Q: What is the target, and where is its site?

A: It is the UPF0301 protein YM304_20770 from Ilumatobacteraceae, or possibly one domain of it. The site is mostly strands and loops, mixing hydrophobic residues with many acidic ones. All structures and binding outcomes here are computed predictions, not measurements.

Q: The target sequence is: MFGTSVQTKGRLLVATPPLEDPHFDRTVVYVLEHHEDGAIGVVLNRPTIESLDEPLDRWIDLQSVPSSVFGGGPVETTALIALATTKEPLSDDHEHLSPISGEIVSADLSADPAIVAASVDAVRIFRGYAGWGAGQLDGEIAAGAWLVLDAEAGDVFSDDPEDLWHAVLRRQPGRLSWLALAPDDLSLN

The starting design, a 94-residue minibinder, is: MTVVERFQAAFDRIERQVRYLARLVERARRKGGSAGLMSFVKLLIQLLKVMLFAMEELLKTDPEAKRIFGRAYRRLKRALKRLRGEADELRAAQ

Predicted complex (target, then binder):
């Protein structure tokens, strides 16, 4: 079992065209955690027209463009997850910022944003998340539903989320970049 | 749905998630809390903390809901704080 799993925390899950789940078709998911008991990620490329309301509206000015709430996935749609970049590496014991991978952290939205504003550059806030039960994500990767690709901070905080799926694939070597050239609806044309 | 029904549904949802978190913390205690499991637990604690914070702020704007649900809110907040403390102890033992 050890060594047969793909390491996904801090990486991208890129939906392949055969994926037929409407929650995830043509999505790019950033993986926050992947453990034997389950996995959690957020969809990066589904911005909404939603703005932040009280009490979380204090975070509006820190949001990266487009500065709306993004739909992070279909699970627990009352939940909000904030991701941010830090200007400096953080220790694991920071009270309000928790490392995910590299410069990317989760931010404690219950805190006053003034406490973290000097420490972060980009912020994006997601409503809901993508969730997988025990072994489920591993099985979906093995079945070819997801490509596991390296993430860049610019992916998580993309200013052009509607092109993100194509952009990630386009920068890949070889035949993966050809997938980015496929028509948006291969089954109908 | 009425305001009371919306608050009740929200509290039921938060309570289910706190119970799930409690099961994960108990599993970590029994099996020695791997780094991956403890990271997963920390993320869930963060999610619940934000949900409870938002609920508290909404209760401030609705005195009747605060009267009805204030005790439930405080019970869940204390439970989450206790689970965070247990998780911190398990992580420090690594």
């Amino acid at each position: 079992m050890f060594g047969t799993s793909v390491q996904t925390k801090g990486r991208l899950l890129v939906a392949t065209p055969p994926l037929e789940d409407p929650h995830f078709d043509r999505t790019v998911v950033y993986v926050l955690e992947h453990h034997e008991d389950g996995a959690i990620g957020v969809v990066l490329n589904r911005p909404t027209i939603e703005s932040l309301d009280e009490p979380l509206d204090r975070w509006i000015d820190l949001q990266s463009v487009p500065s709306s709430v993004f739909g992070g996935g279909p699970v627990e749609t009352t939940a909000l997850i904030a991701l941010a970049t830090t200007k400096e590496p953080l220790s694991d014991d920071h009270e309000h910022l928790s490392p995910i991978s590299g410069e990317i952290v989760s931010a404690d939205l219950s805190a006053d944003p003034a406490i973290v504003a000097a420490s972060v550059d980009a912020v994006r806030i997601f409503r809901g998340y993508a969730g997988w039960g025990a072994g489920q994500l591993d099985g979906e990767i093995a079945a070819g539903a997801w490509l596991v690709l390296d993430a860049e901070a610019g992916d998580v905080f993309s200013d052009d989320p509607e092109d993100l799926w194509h952009a990630v694939l386009r920068r890949q070597p070889g035949r993966l970049s050809w997938l980015a050239l496929a028509p948006d609806d291969l089954s109908l044309n | 749905m009425t305001v009371v029904e919306r608050f009740q549904a929200a509290f039921d949802r938060i309570e289910r998630q706190v119970r799930y978190l409690a099961r994960l913390v108990e599993r970590a205690r029994r099996k020695g809390g791997s780094a991956g499991l403890m990271s997963f637990v920390k993320l869930l604690i963060q999610l619940l903390k934000v949900m409870l914070f938002a609920m508290e702020e909404l209760l401030k704007t609705d005195p009747e809901a605060k009267r009805i649900f204030g005790r439930a809110y405080r019970r869940l907040k204390r439970a989450l704080k206790r689970l965070r403390g247990e998780a911190d102890e398990l992580r420090a033992a690594q």

Does a candidate with glutamine in place of Ser34, phenylalanine in place of Leu43 and glutamate in place of Phe53 hold the target more tightly?

A: Seemingly not; its predicted grip loosens. Binder position 34 lies in a loop, the others in helix 2. Neither design can be placed reliably on the target, and no single change can be blamed. The start remains the working design.

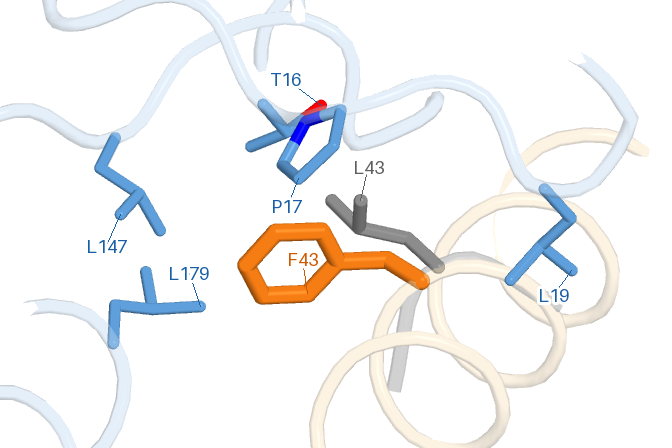
Phenylalanine (orange) in place of Leu43 (gray), with the old binder laid onto the new pose and target Thr16, Pro17, Leu19, Leu147 and Leu179 in blue. In every panel, a dashed line is a polar contact in that particular model; a bond that most other predictions lack is treated as absent in the text.

Q: Tell me what methionine in place of Arg27 does to affinity.

A: It lowers predicted affinity. Helix 1 loses a positive charge, but without a dependable pose the cause is unclear.

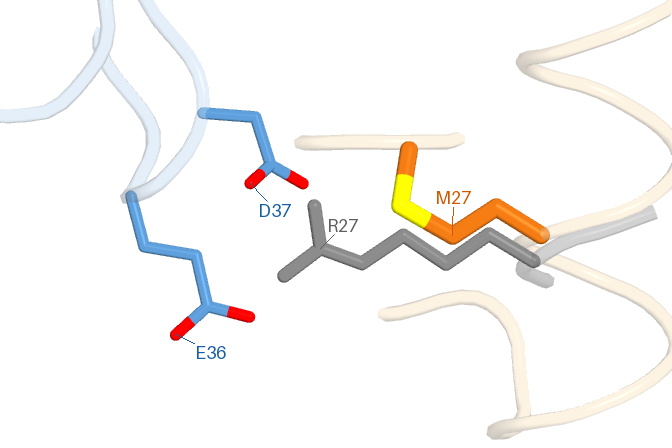
Methionine in place of Arg27, with target Glu36 and Asp37.

Q: Does glutamine in place of Phe53 outperform the working design?

A: No, it is predicted to underperform. A polar amide replaces an aromatic ring, perhaps costing hydrophobic packing, though neither pose is certain enough to tell.

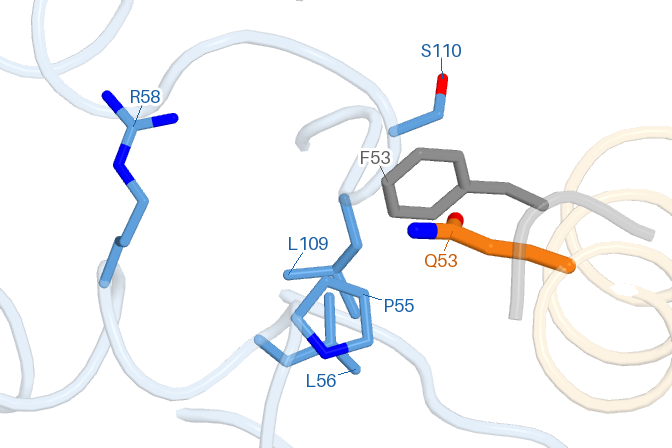
Glutamine in place of Phe53, with target Pro55, Leu56 and Ser110.

Q: Is aspartate in place of Lys42 enhancing, neutral or detrimental?

A: Detrimental, by prediction. Turning this helix 2 charge negative may suit an acidic target poorly, but there are no reliable contacts to confirm that.

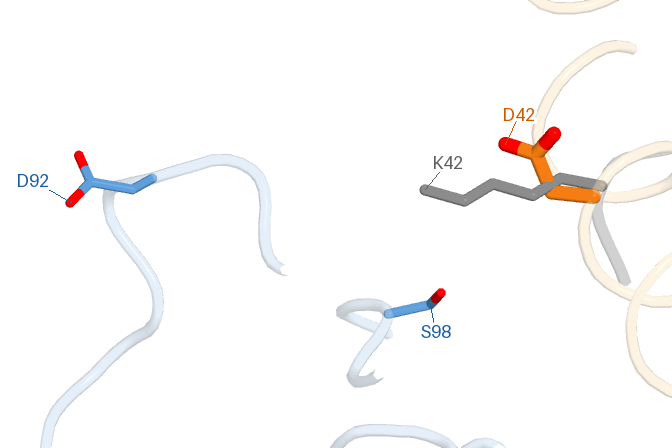
Aspartate in place of Lys42, with target Asp92 and Ser98.

Q: Does isoleucine in place of Arg27 tighten the hold?

A: Seemingly not; the modelled grip stays similar, and the pose stays unresolved. Isoleucine removes the same charge as methionine, so charge loss alone cannot explain that earlier setback.

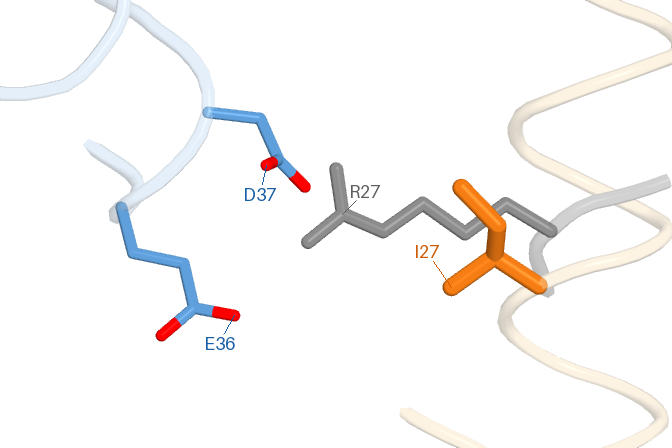
Isoleucine in place of Arg27, with target Glu36 and Asp37.

Q: What does glutamate in place of Gln17 do to affinity?

A: It leaves predicted affinity about the same. An acid replaces a similarly sized amide in helix 1, with no trustworthy contacts to interpret. The working design is still the start.

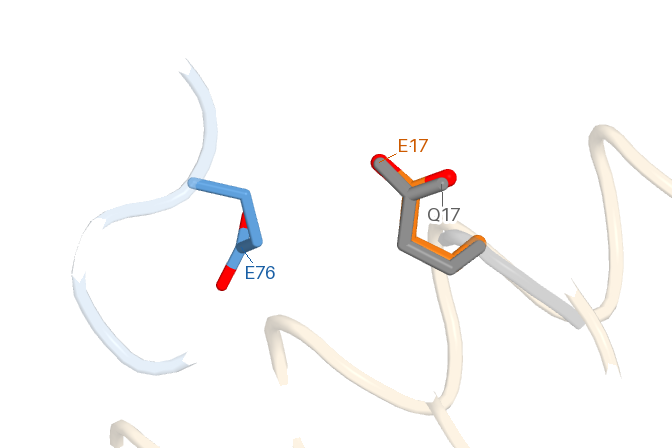
Glutamate in place of Gln17, with target Glu76.

Q: Is it fair to say that glutamine in place of Thr61 outperforms the working design?

A: Yes, it is predicted to, and it is carried forward. The binder now takes a defined pose, with Gln61 in helix 2 grazing target Glu54. Glutamine reaches farther and suits a helix better than threonine, which may matter more than so faint a contact.

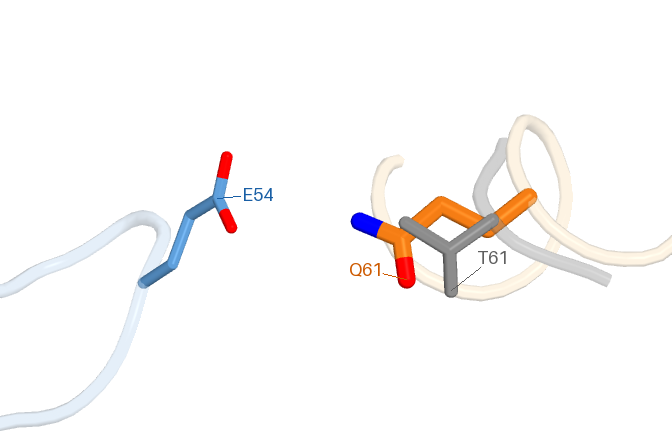
Glutamine in place of Thr61, with target Glu54.

Q: How would you classify proline in place of Ser39?

A: Neutral in the predictions, so serine stays. Either residue, early in helix 2, just brushes target Glu33. The backbone of binder Leu37 gains a hydrogen bond to target His35, without evident benefit.

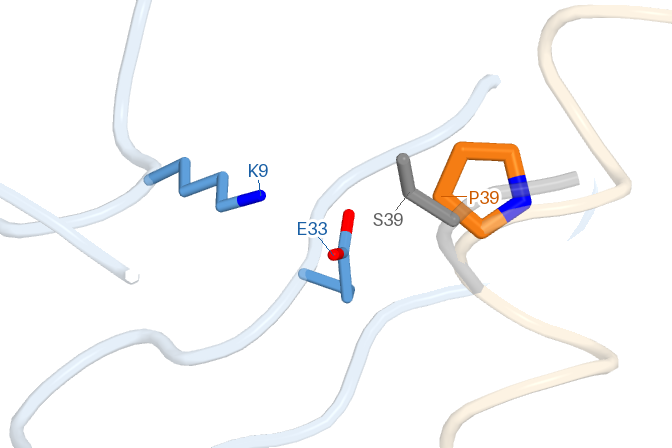
Proline in place of Ser39, with target Lys9 and Glu33.

Q: Does the candidate with histidine in place of Glu57 hold on more tightly?

A: Seemingly yes; its predicted grip is far tighter, and it becomes the working design. In helix 2, the glutamate rests against target Pro55, while histidine meets both Pro55 and Glu54. Removing a negative charge beside that acidic loop plausibly eases repulsion, and the ring offers a broader packing surface.

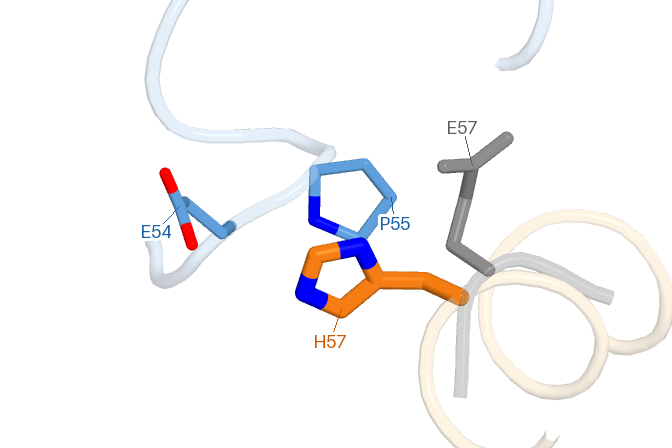
Histidine in place of Glu57, with target Glu54 and Pro55.

Q: What happens to affinity with glutamate in place of Gly36, glutamine in place of Met51 and tyrosine in place of His57?

A: Computed affinity hardly moves, so these helix 2 changes are dropped. Glu36 presses against target Glu33 and His35, which glycine only skims. Gln51 keeps methionine's contact with target Ala79 and hydrogen-bonds to Thr78. Tyr57 keeps histidine's packing and hydrogen-bonds to target Glu54. Helix 1 gains contacts too. The cost of stripping water from polar groups may offset these additions.

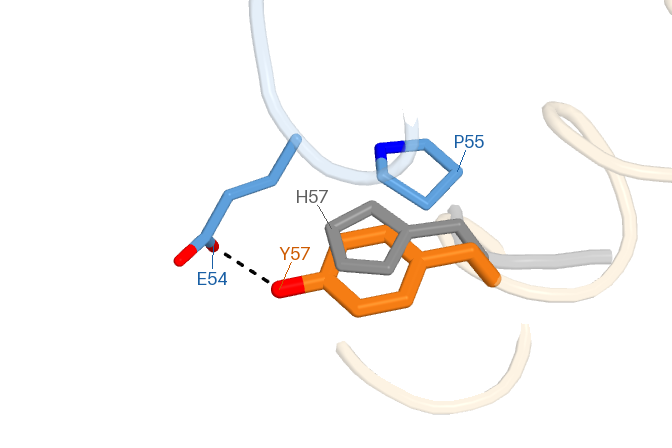
Tyrosine in place of His57, with target Glu54 and Pro55.

Q: Does lysine in place of Arg91 outperform the working design?

A: No, predicted performance is on par, and arginine stays. Both are positive, and neither keeps a steady target contact from helix 3. Binder Met51 gains packing against target Glu76, to no clear effect.

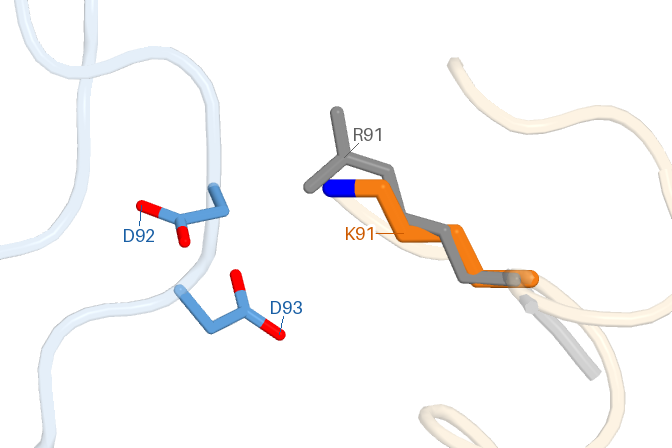
Lysine in place of Arg91, with target Asp92 and Asp93.

Q: Classify aspartate in place of Phe53: enhancing, neutral or detrimental?

A: Strongly detrimental to predicted binding. The ring lies against target Pro55, Leu56 and Ser110, whereas the aspartate candidate has no settled pose. A short, charged side chain probably cannot cover this largely hydrophobic patch.

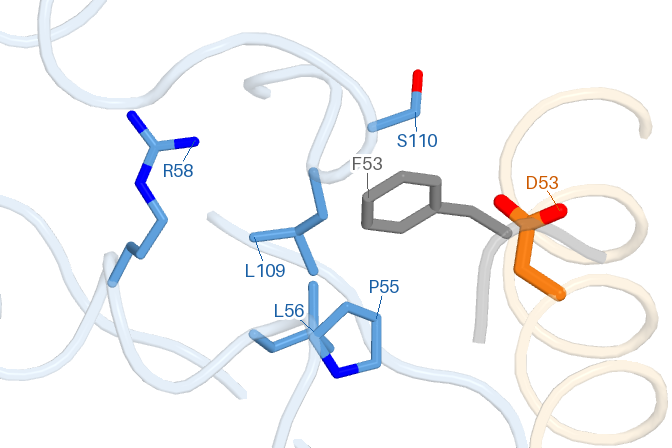
Aspartate in place of Phe53, with target Pro55, Leu56 and Ser110.

Q: Is the hold tighter with phenylalanine in place of both Leu37 and Leu43, and isoleucine in place of Phe53?

A: Seemingly not; the modelled grip loosens greatly, and the pose becomes uncertain. In the working design's helix 2, Leu37 grazes target His35 and Asp37, while Leu43 nestles against target Leu32 and Ile40. Added rings may crowd those spots, or isoleucine may cover less than Phe53 does; the effects cannot be separated.

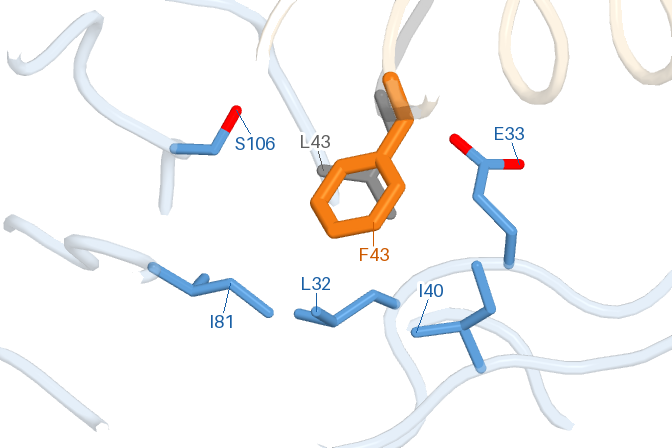
Phenylalanine in place of Leu43, with target Leu32, Ile40 and Ile81.

Q: Tell me what glutamate in place of Phe53 does on its own.

A: It lowers predicted affinity sharply, again leaving no reliable pose. Though longer than aspartate, it apparently cannot replace the ring against target Pro55 and Leu56 either. Phe53 stays.

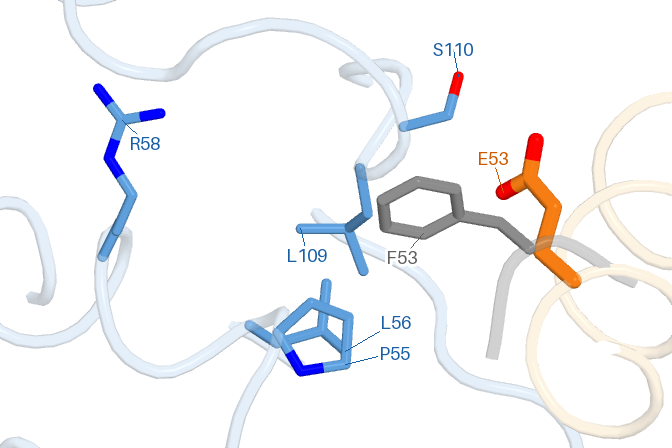
Glutamate in place of Phe53, with target Pro55, Leu56 and Ser110.

Q: Does lysine in place of Leu44 outperform the working design?

A: Yes, by a wide predicted margin, and it is kept. Leucine, in helix 2, only skims target Ile40 and Tyr129, whereas lysine hydrogen-bonds to Tyr129. Its long reach and positive tip probably suit this acidic site.

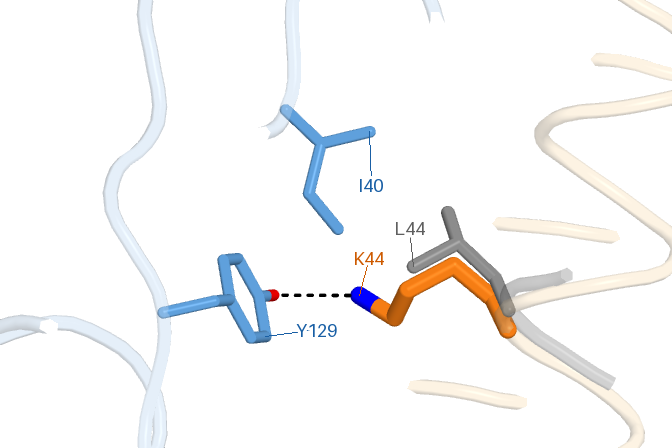
Lysine in place of Leu44, with target Ile40 and Tyr129.

Q: How would you classify glutamine in place of Met51, glutamate in place of Ala54 and lysine in place of Arg91?

A: Enhancing, by prediction, and all are kept. Binder position 51 shifts its packing from target Ala79 to Thr78. In helix 2, the binder's new Glu54 leans on target Leu56, where alanine only brushes Pro55. Lys91 loses the faint contact arginine now has with target Asp93.

Elsewhere, binder Arg13 gains packing and a hydrogen bond with target Thr78, and binder Lys44 forms a salt bridge with target Glu76. The interface may settle more favorably, but no single change can take the credit.

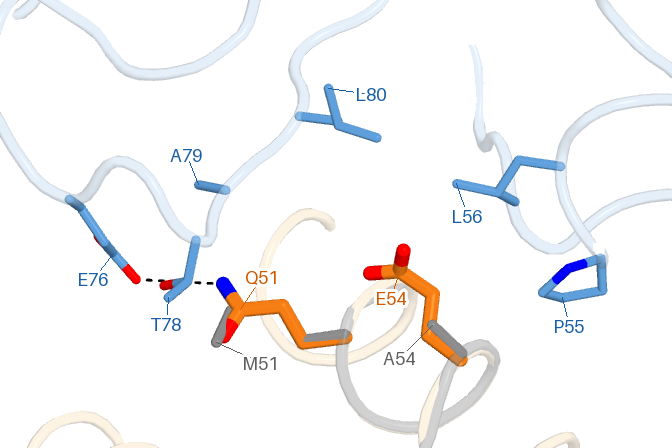
Glutamine in place of Met51 and glutamate in place of Ala54, with target Pro55, Leu56, Thr78 and Ala79.

Q: Which candidate is best overall?

A: That last one, predicted to bind far better than the start. It carries Lys44, Gln51, Glu54, His57, Gln61 and Lys91: MTVVERFQAAFDRIERQVRYLARLVERARRKGGSAGLMSFVKLKIQLLKVQLFEMEHLLKQDPEAKRIFGRAYRRLKRALKRLRGEADELKAAQ

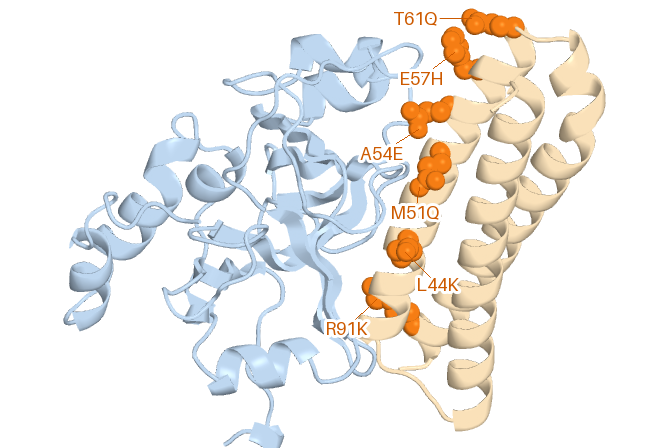
The whole final complex, with the target pale blue, the binder pale orange and side chains that differ from the start as orange spheres.

Q: What does this target want from a binder?

A: The predictions favor a hydrophobic face on helix 2. Binder Phe40 and Leu43 meet target Ile40, Leu47 meets target Ile81 and Tyr129, and Val50 and Phe53 meet target Leu56. Of these, only Phe53 is changed alone, and its aromatic ring fares best.

Around that face, they favor positive side chains facing the target's acids: Lys44 with Glu76, Lys42 and Arg84 with Asp93, and Lys49 with Asp108. Histidine suits binder position 57, and glutamine suits 61.

They disfavor acids at binder positions 42 and 57, and acids or glutamine at 53. Extra contacts alone do not ensure better predicted binding.